# Designing a minibinder against a Nocardia recombinase domain

The target was a resolvase/invertase-type recombinase catalytic domain-containing protein from Nocardia; the sequence shown may be one domain of it. Enzymes of this family cut and rejoin DNA.

Target sequence: MTRPYMAPRPLGSSLPKAVGYLRLELSGSAWEREELALLELAGQHRYDLVKTLRIGPQVWEPVSRLLIVVRRMGAEAVVTPTLDHVGAPEEVQRVCHLIVGSPGLILPRLNSFGGGR

The site combined three kinds of surface. Target helices offered L24, E25, W31, R65, V69 and R72. A strand held L53, R54 and I55, and the neighbouring loops supplied K51 and the run from G56 to E61, including the exposed W60. In short, it was a basic patch beside a greasy, aromatic one.

The binder was a 68-residue, three-helix minibinder.

Starting binder sequence: DEYTKEEILDDAKDDMNPNPAFYKEGQAIYKKYKKLGKTEAVKKKFRREMYKAIKKYLPEKYKKKLAQ

Predicted complex (target, then binder):
């Protein structure tokens, strides 16, 4: 499909939003470094990282908390260091994409059936 | 866009989790109640005690939001 020429977009065109997710019990002393790595990871995938949750061990259902924040922020992805932080990735995938730093994975939203990118 | 008081406290907790004093107190509360089971009565008591701990260390910006 041919597009007509358009003037350059203004700087600051919004990227889709992402929420970072860290379990501090897994991150330990590395939590600050991992938070910075999530910012970089989101940028590599062209997401605007609008918030990173730093979940402590005092939460029974940490993914439920994450999904409340994801919905409230209108985020389209979660970024996290490893799958161990999330546990059951399907809970996240029912709502949005899940981007994992190590190993580098993109787990797509479950009800995405391969329509555009 | 308007937060409930519970949402304000939950957001404050997320910001406070790296604080060592709060982290330690929250962990102790969690361990105390986790052993008692996951009944609604136990979860309710846990949330009340956690909200007391959150209010104990609550940053000023969240105090202002709660006062609205």

In the starting model, acidic residues on binder helix 1 faced the target's arginines, while helices 2 and 3 covered P57, Q58 and W60. Nothing here was measured in a lab: the structures were predicted, and each effect was called from a prediction model's own score for the interface.

## 1. Y3Q and V42P

The first mutant carried two swaps: Y to Q at position 3 and V to P at position 42. Y3, in the loop before helix 1, lay against the target's R72. V42, near the start of helix 3, made only slight contact with W60.

The pair brought a large predicted gain and became the template. Q3 almost let go of R72, and P42 touched W60 as lightly as V42 had. Elsewhere, binder K13 gained a side-chain hydrogen bond to the backbone of Q58, and N17 shifted against that same residue. The direct contacts at the two swapped positions did not explain the gain, and the swaps were not separated.

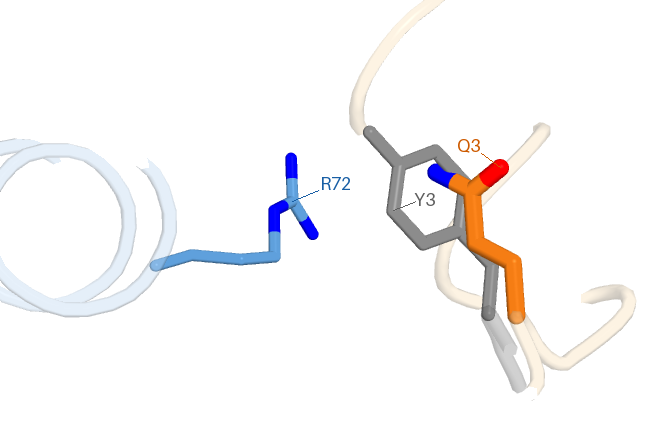
Close-up of Y3Q near the target's R72, with the old side chain in gray, the new one in orange and the target residue in blue. The close-ups each come from a single predicted structure, whose polar contacts are dashed; a bond that most other predictions lack is treated as absent in the text.

## 2. N17Y and Y23E

Next came N to Y at position 17 and Y to E at position 23. N17, on helix 1, used its side chain to hydrogen-bond the backbone of R54, and its own backbone bonded to Q58. Y23, on helix 2, packed against L24, G56 and P57.

The prediction was a large loss, so the template stood. The model no longer settled on a placement for the binder, leaving no new contacts to read. One plausible reason is that a charged glutamate suited the nonpolar L24 and P57 poorly, but the bulkier Y17 may have mattered just as much.

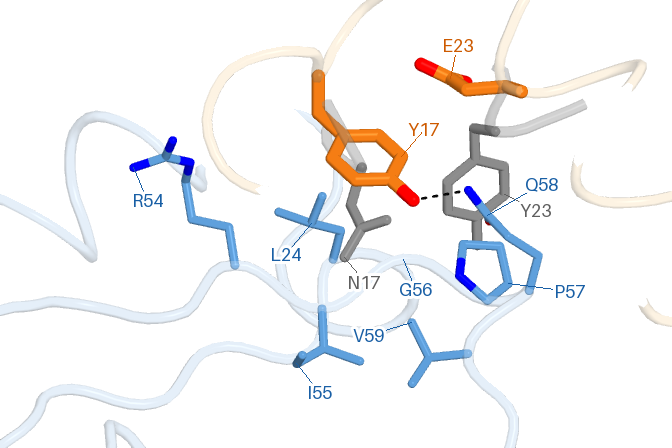
Close-up of N17Y and Y23E near the target's L24, R54, P57 and Q58.

## 3. Y30I

This mutant had a single swap, Y to I at position 30, in helix 2. In the template, Y30 packed against P57 and W60 of the target.

A plain predicted gain followed, and I30 was carried forward. The isoleucine lay against Q58, V59 and W60, giving up P57. Around it, K34 gained a side-chain hydrogen bond to the backbone of W60, and D14 a salt bridge with K51. A smaller, wholly nonpolar side chain probably fitted better beside V59 and W60.

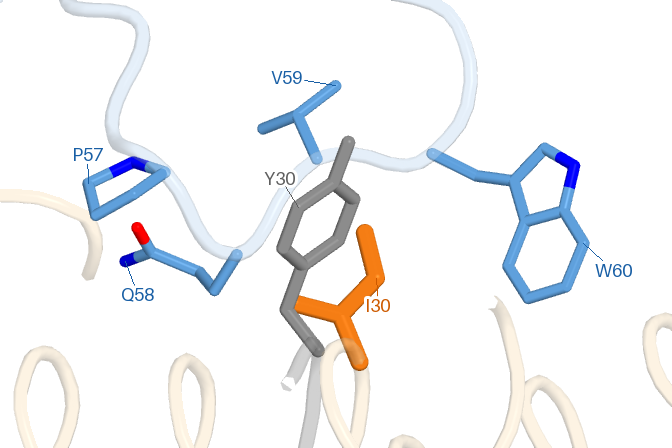
Close-up of Y30I near the target's P57, Q58, V59 and W60.

## 4. D14Y

Position 14, on helix 1, went from D to Y. D14 sat among basic residues, with salt bridges to the target's K51 and R65, and it also packed against L53.

Here the model predicted a large loss, and the template was kept. No reliable placement came back for the mutant. With only one swap, the effect belonged to this position: tyrosine has no negative charge to pair with K51 and R65, and it is much larger, so either property could have been at fault.

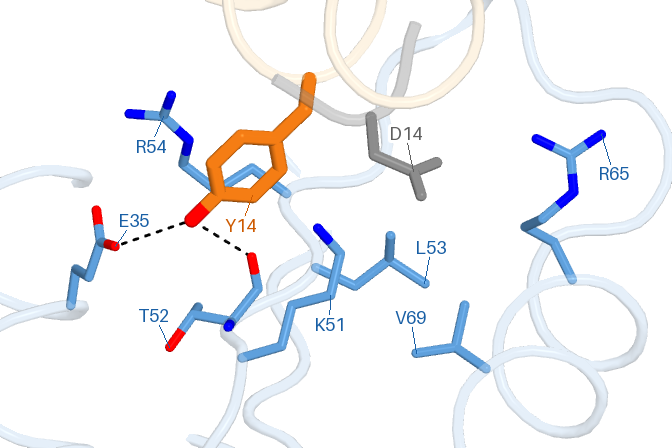
Close-up of D14Y near the target's K51, L53, R54 and R65.

## 5. F22L and I30L

Two helix 2 residues became leucine: F to L at position 22 and I to L at position 30. F22 packed against Q58, while I30 covered Q58, V59 and W60.

Both swaps were dropped after a large predicted loss. L22 hardly met Q58, and L30 moved onto P57 and W60, leaving V59. The salt bridges of D14 with K51 and D15 with R54 also disappeared, although D15 found K51 instead. Leucine is smaller than phenylalanine, which may explain the weaker cover over Q58; how much each swap cost remained open.

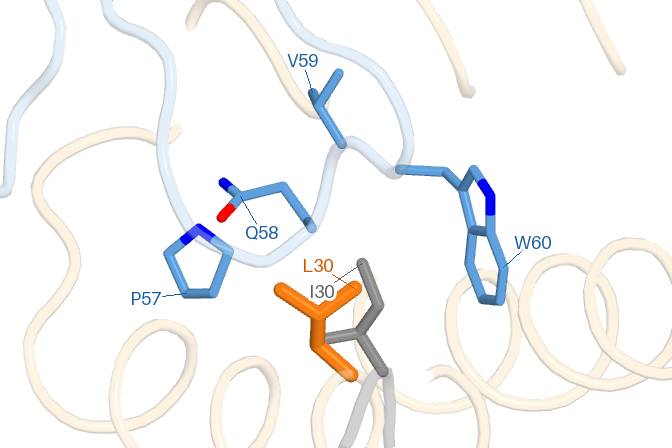
Close-up of I30L near the target's P57, Q58, V59 and W60.

## 6. K13M and F46Y

This mutant paired K to M at position 13, on helix 1, with F to Y at position 46, on helix 3. K13 packed on Q58 and hydrogen-bonded its backbone. F46 packed on W60.

The outcome was a plain predicted gain, and both swaps entered the template. M13 lost the hydrogen bond but lay against Q58 and V59. Y46 kept its packing on W60 and added side-chain hydrogen bonds to the backbones of Q58 and W60. Tyrosine's hydroxyl, which phenylalanine lacks, likely made those bonds possible, though the gain could not be divided between the swaps.

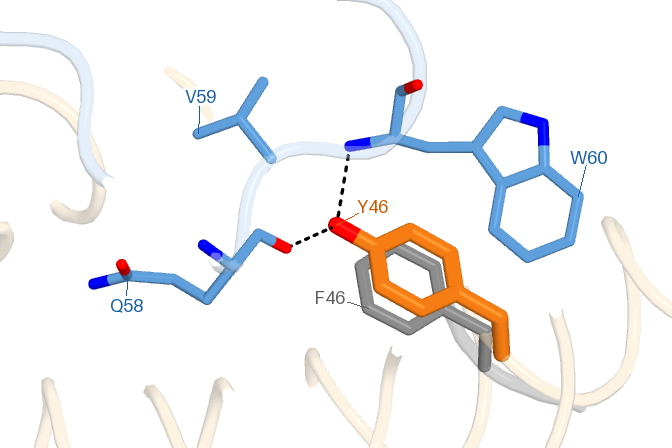
Close-up of F46Y near the target's Q58, V59 and W60.

## 7. A41E and I54V

Both swaps fell on helix 3: A to E at position 41 and I to V at position 54. Neither original residue had a steady contact with the target.

Even so, the predicted loss was large, and the template did not change. The new residues made no steady contact either. Farther off, M13 lost its packing on Q58, N17 lost its backbone hydrogen bond there, and P18 came away from L24. The contacts recorded what slipped but not why.

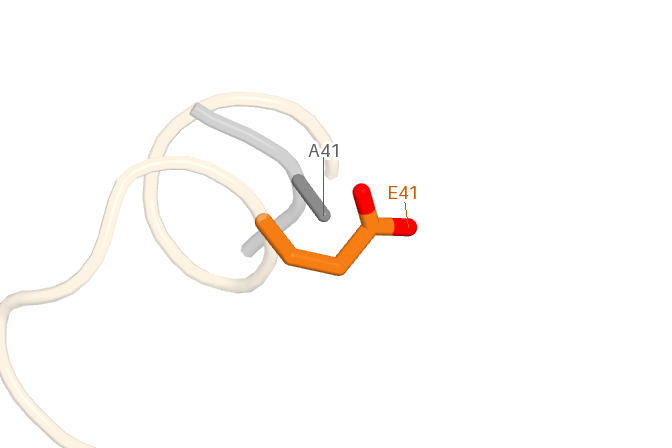
Close-up of A41E, with no target residue close enough to be drawn.

## 8. K34V and I54V

I to V at position 54 appeared again, this time with K to V at position 34. K34, on helix 2, packed against W60 and hydrogen-bonded its backbone; I54 still touched nothing on the target.

The score barely moved: no clear predicted gain or loss, so the template stayed. V34 kept the packing on W60 but could not make the side-chain hydrogen bond. Nearby K38 picked up both a hydrogen bond to the W60 backbone and packing on the ring, which may have made up the difference.

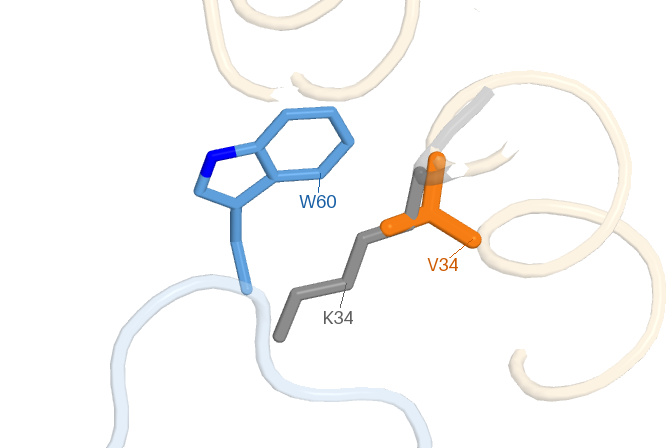
Close-up of K34V near the target's W60.

## 9. Y46V

A lone swap changed Y to V at position 46. In the template, Y46 packed on W60 and hydrogen-bonded the backbones of Q58 and W60.

That one change carried a large predicted loss and was not kept. V46 still packed on W60, but both hydrogen bonds were gone, as were M13's contact with V59 and F22's with Q58. Valine has neither a hydroxyl nor an aromatic ring, so it probably could not do tyrosine's double job.

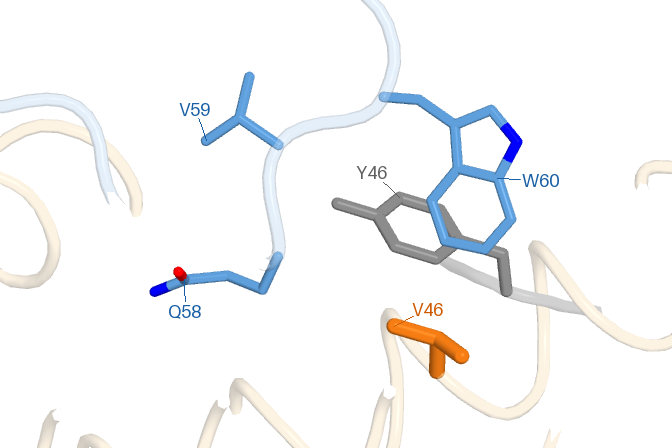
Close-up of Y46V near the target's Q58, V59 and W60.

## 10. I54V and K55L

Two neighbours on helix 3 changed together: I to V at position 54 and K to L at position 55. Neither had a steady contact with the target.

No real predicted change resulted, and the template was retained. The new side chains also stayed clear of the target; the only recorded difference was that P18 no longer packed on R54. That fits two positions lying outside the interface.

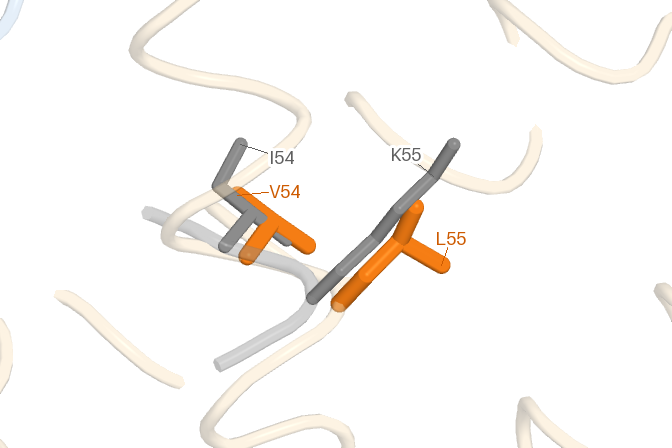
Close-up of I54V and K55L, with no target residue close enough to be drawn.

## 11. D14N and P18L

This mutant joined D to N at position 14 with P to L at position 18. D14 formed a salt bridge with R65, packed on L53, and hydrogen-bonded R54 through its backbone. P18, in the loop after helix 1, packed on L24, W31 and R54.

A plain predicted loss left the template in place. N14 hydrogen-bonded the backbones of T52 and R54, and L18 covered the same three residues as P18. But asparagine is neutral, so the salt bridge with R65 was gone, and D11 swapped its arginine partners for K51. The lost charge pairing was the likeliest reason, with some doubt left over P18L.

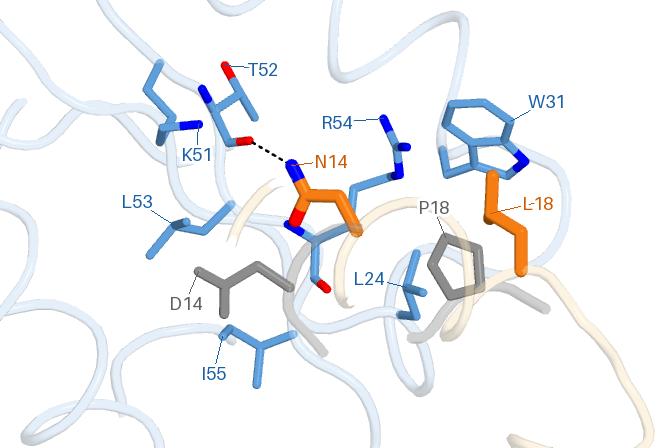
Close-up of D14N and P18L near the target's L24, W31, L53 and R54.

## 12. N17V and Y46I

Position 17 went from N to V, and position 46 from Y to I. N17 held the backbone of R54 and also Q58, through hydrogen bonds; Y46 packed on W60 and bonded to the backbones of Q58 and W60.

The mutant met a large predicted loss, and neither swap was adopted. The binder had no trustworthy placement. Both replacements removed side chains able to hydrogen-bond, a likely shared weakness, but the two costs could not be told apart.

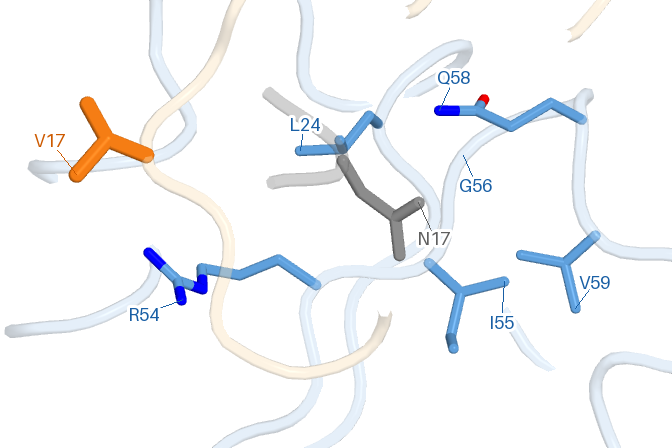
Close-up of N17V, laid onto the earlier design's pose, near the target's L24, R54 and Q58.

## 13. D11Y and F22H

D to Y at position 11 was combined with F to H at position 22. D11, on helix 1, formed salt bridges with R65 and R72. F22 packed on Q58.

Again the predicted loss was large, and the template held. The model gave no dependable pose. Tyrosine could not replace the negative charge facing two arginines, which may be the main reason, yet F22H could have contributed.

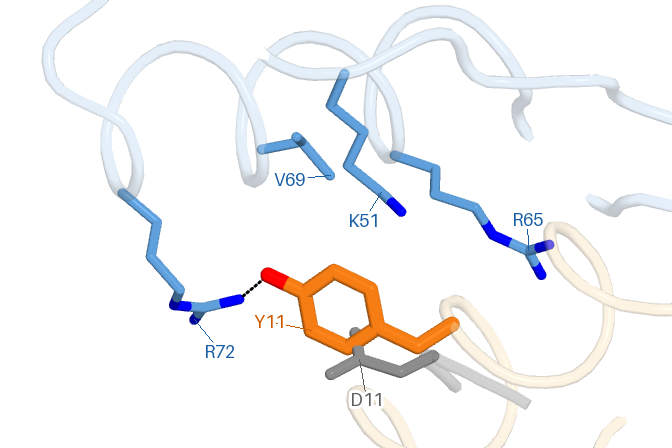
Close-up of D11Y near the target's K51, R65, V69 and R72.

## 14. D14E and D15Y

Neighbouring acids changed here: D to E at position 14 and D to Y at position 15. D14 paired with R65, packed on L53 and hydrogen-bonded R54 through its backbone. D15 had a salt bridge with R54.

The swaps were rejected on a large predicted loss. E14 kept both the R65 salt bridge and the L53 packing, but not the backbone hydrogen bond. Y15 reached R54 only through its backbone. Uncharged tyrosine could not keep the salt bridge, a probable part of the cost; the longer acid at position 14 was not tested alone.

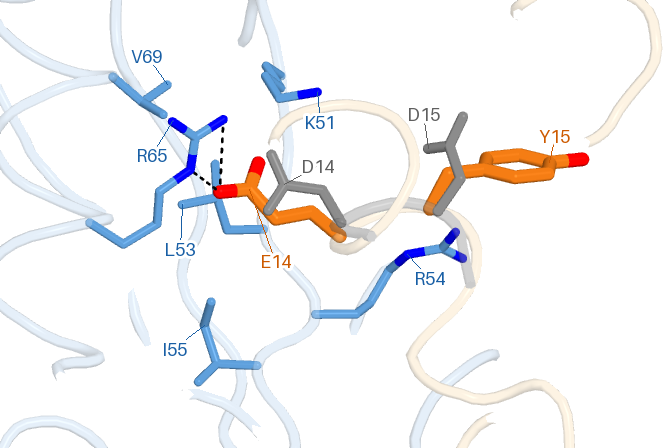
Close-up of D14E and D15Y near the target's L53, R54 and R65.

## 15. K43Q and Y46I

On helix 3, K to Q at position 43 joined Y to I at position 46. K43 packed on W60 and formed a salt bridge with the target's E61. Y46 combined W60 packing with hydrogen bonds to the backbones of Q58 and W60.

A large predicted loss ended this mutant's run. Q43 stayed on W60 but, being neutral, lost E61. I46 shifted onto Q58, without the W60 packing or the hydrogen bonds. Loss of polar contacts at both positions was a reasonable explanation, with the shares unknown.

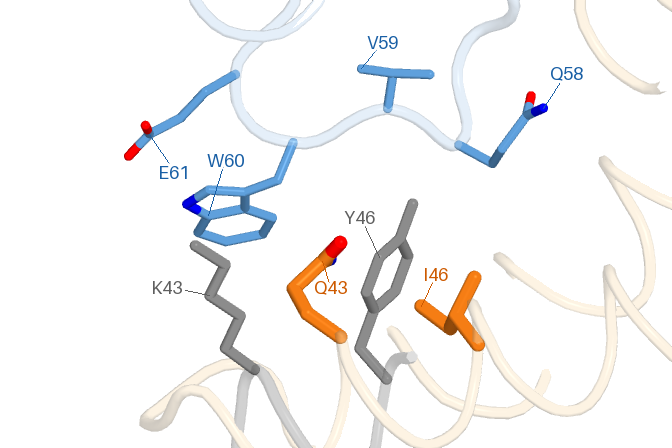
Close-up of Y46I and K43Q near the target's Q58, V59, W60 and E61.

## 16. D10G and D11E

Two acids on helix 1 were altered: D to G at position 10 and D to E at position 11. D10 only grazed R65, whereas D11 had salt bridges with R65 and R72.

The template survived, as the mutant took a large predicted loss. G10 hydrogen-bonded R65 through its backbone. E11 paired with K51 instead of the two arginines, while E7 formed a new salt bridge with R72. Charge alone was evidently not enough to preserve the original pairing; glutamate's extra length may have mattered, as may glycine's flexibility within a helix.

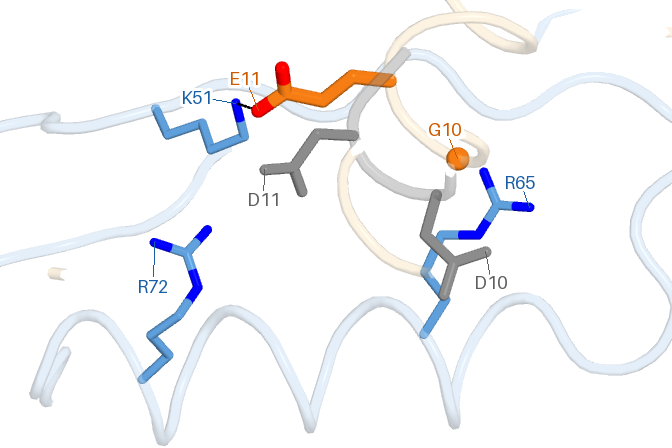
Close-up of D11E and D10G near the target's K51, R65 and R72.

## 17. Y23H and Q27F

Helix 2 received Y to H at position 23 and Q to F at position 27. Y23 packed on L24 and P57, and Q27 on P57.

This, too, was a large predicted loss, and the template went on unchanged. H23 kept P57 but not L24; F27 still packed on P57. Histidine is smaller and more polar than tyrosine, a possible reason for losing the leucine. The contacts showed no clear fault in F27.

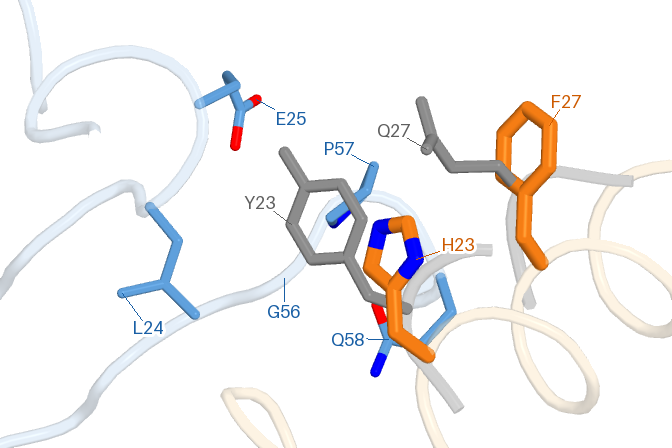
Close-up of Y23H and Q27F near the target's L24, E25, P57 and Q58.

## 18. D14S and G37N

The mutant paired D to S at position 14 with G to N at position 37. D14 held R65 by a salt bridge, packed on L53 and hydrogen-bonded R54 through its backbone. G37, in the loop between helices 2 and 3, barely met W60.

The model predicted a large loss and could not place the binder with confidence. The template therefore remained the one from the K13M and F46Y mutant. Serine is small and neutral, so it could not supply the charge facing R65, though N in place of the loop glycine may have added to the damage.

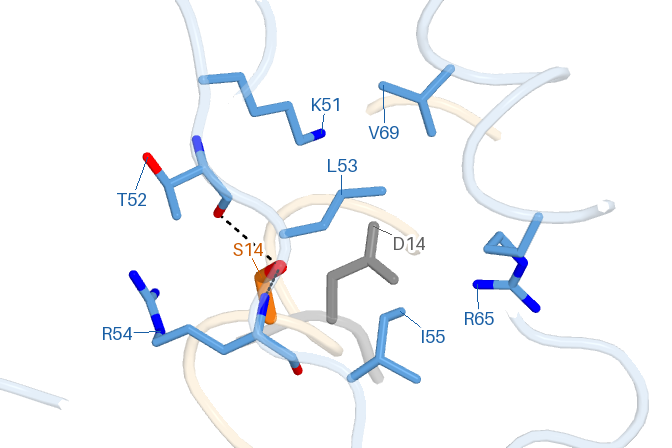
Close-up of D14S near the target's K51, L53, R54 and R65.

## The best design

The best design carried five swaps from the start: Y3Q, K13M, Y30I, V42P and F46Y. Overall, it showed a large predicted gain over the starting binder.

Final binder sequence: DEQTKEEILDDAMDDMNPNPAFYKEGQAIIKKYKKLGKTEAPKKKYRREMYKAIKKYLPEKYKKKLAQ

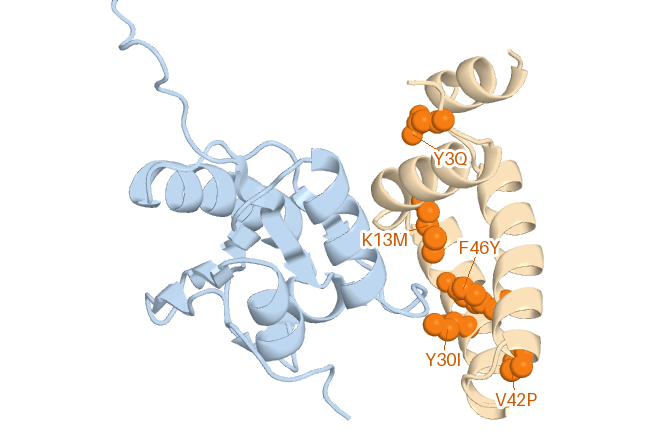
The whole final complex, with the target in pale blue, the binder in pale orange and the side chains that differ from the start as orange spheres.

## What this target wants from a binder

The predictions favored a negatively charged helix 1 against the basic patch. D14 was the clearest case: Y alone was costly, and N, S and E all lost in company with other swaps. D11 faced R65 and R72, and D15 faced R54; their replacements also lost, but never alone. Aspartate looked safer than glutamate here, though that comparison was never isolated.

At position 17, asparagine's hydrogen bonds to R54 and Q58 seemed worth keeping, since Y and V each appeared in losing pairs.

Around P57 to W60, the predictions favored close nonpolar packing with well-placed polar groups. Isoleucine beat tyrosine at position 30, and leucine there lost alongside F22L. At position 46, tyrosine was favored: V failed alone, and I failed in two pairs. M13 arrived together with Y46, so its own value stayed uncertain. F22 and Y23 were best left aromatic on this evidence, and K43 offered a charge to E61.

Positions 54 and 55 tolerated change, and K34V cost little. Position 41 called for caution: A41E came with a large loss, while its partner, I54V, was harmless in two other pairs. Above all, the predictions advised against removing helix 1's acids or trading Y46 for a plain aliphatic side chain.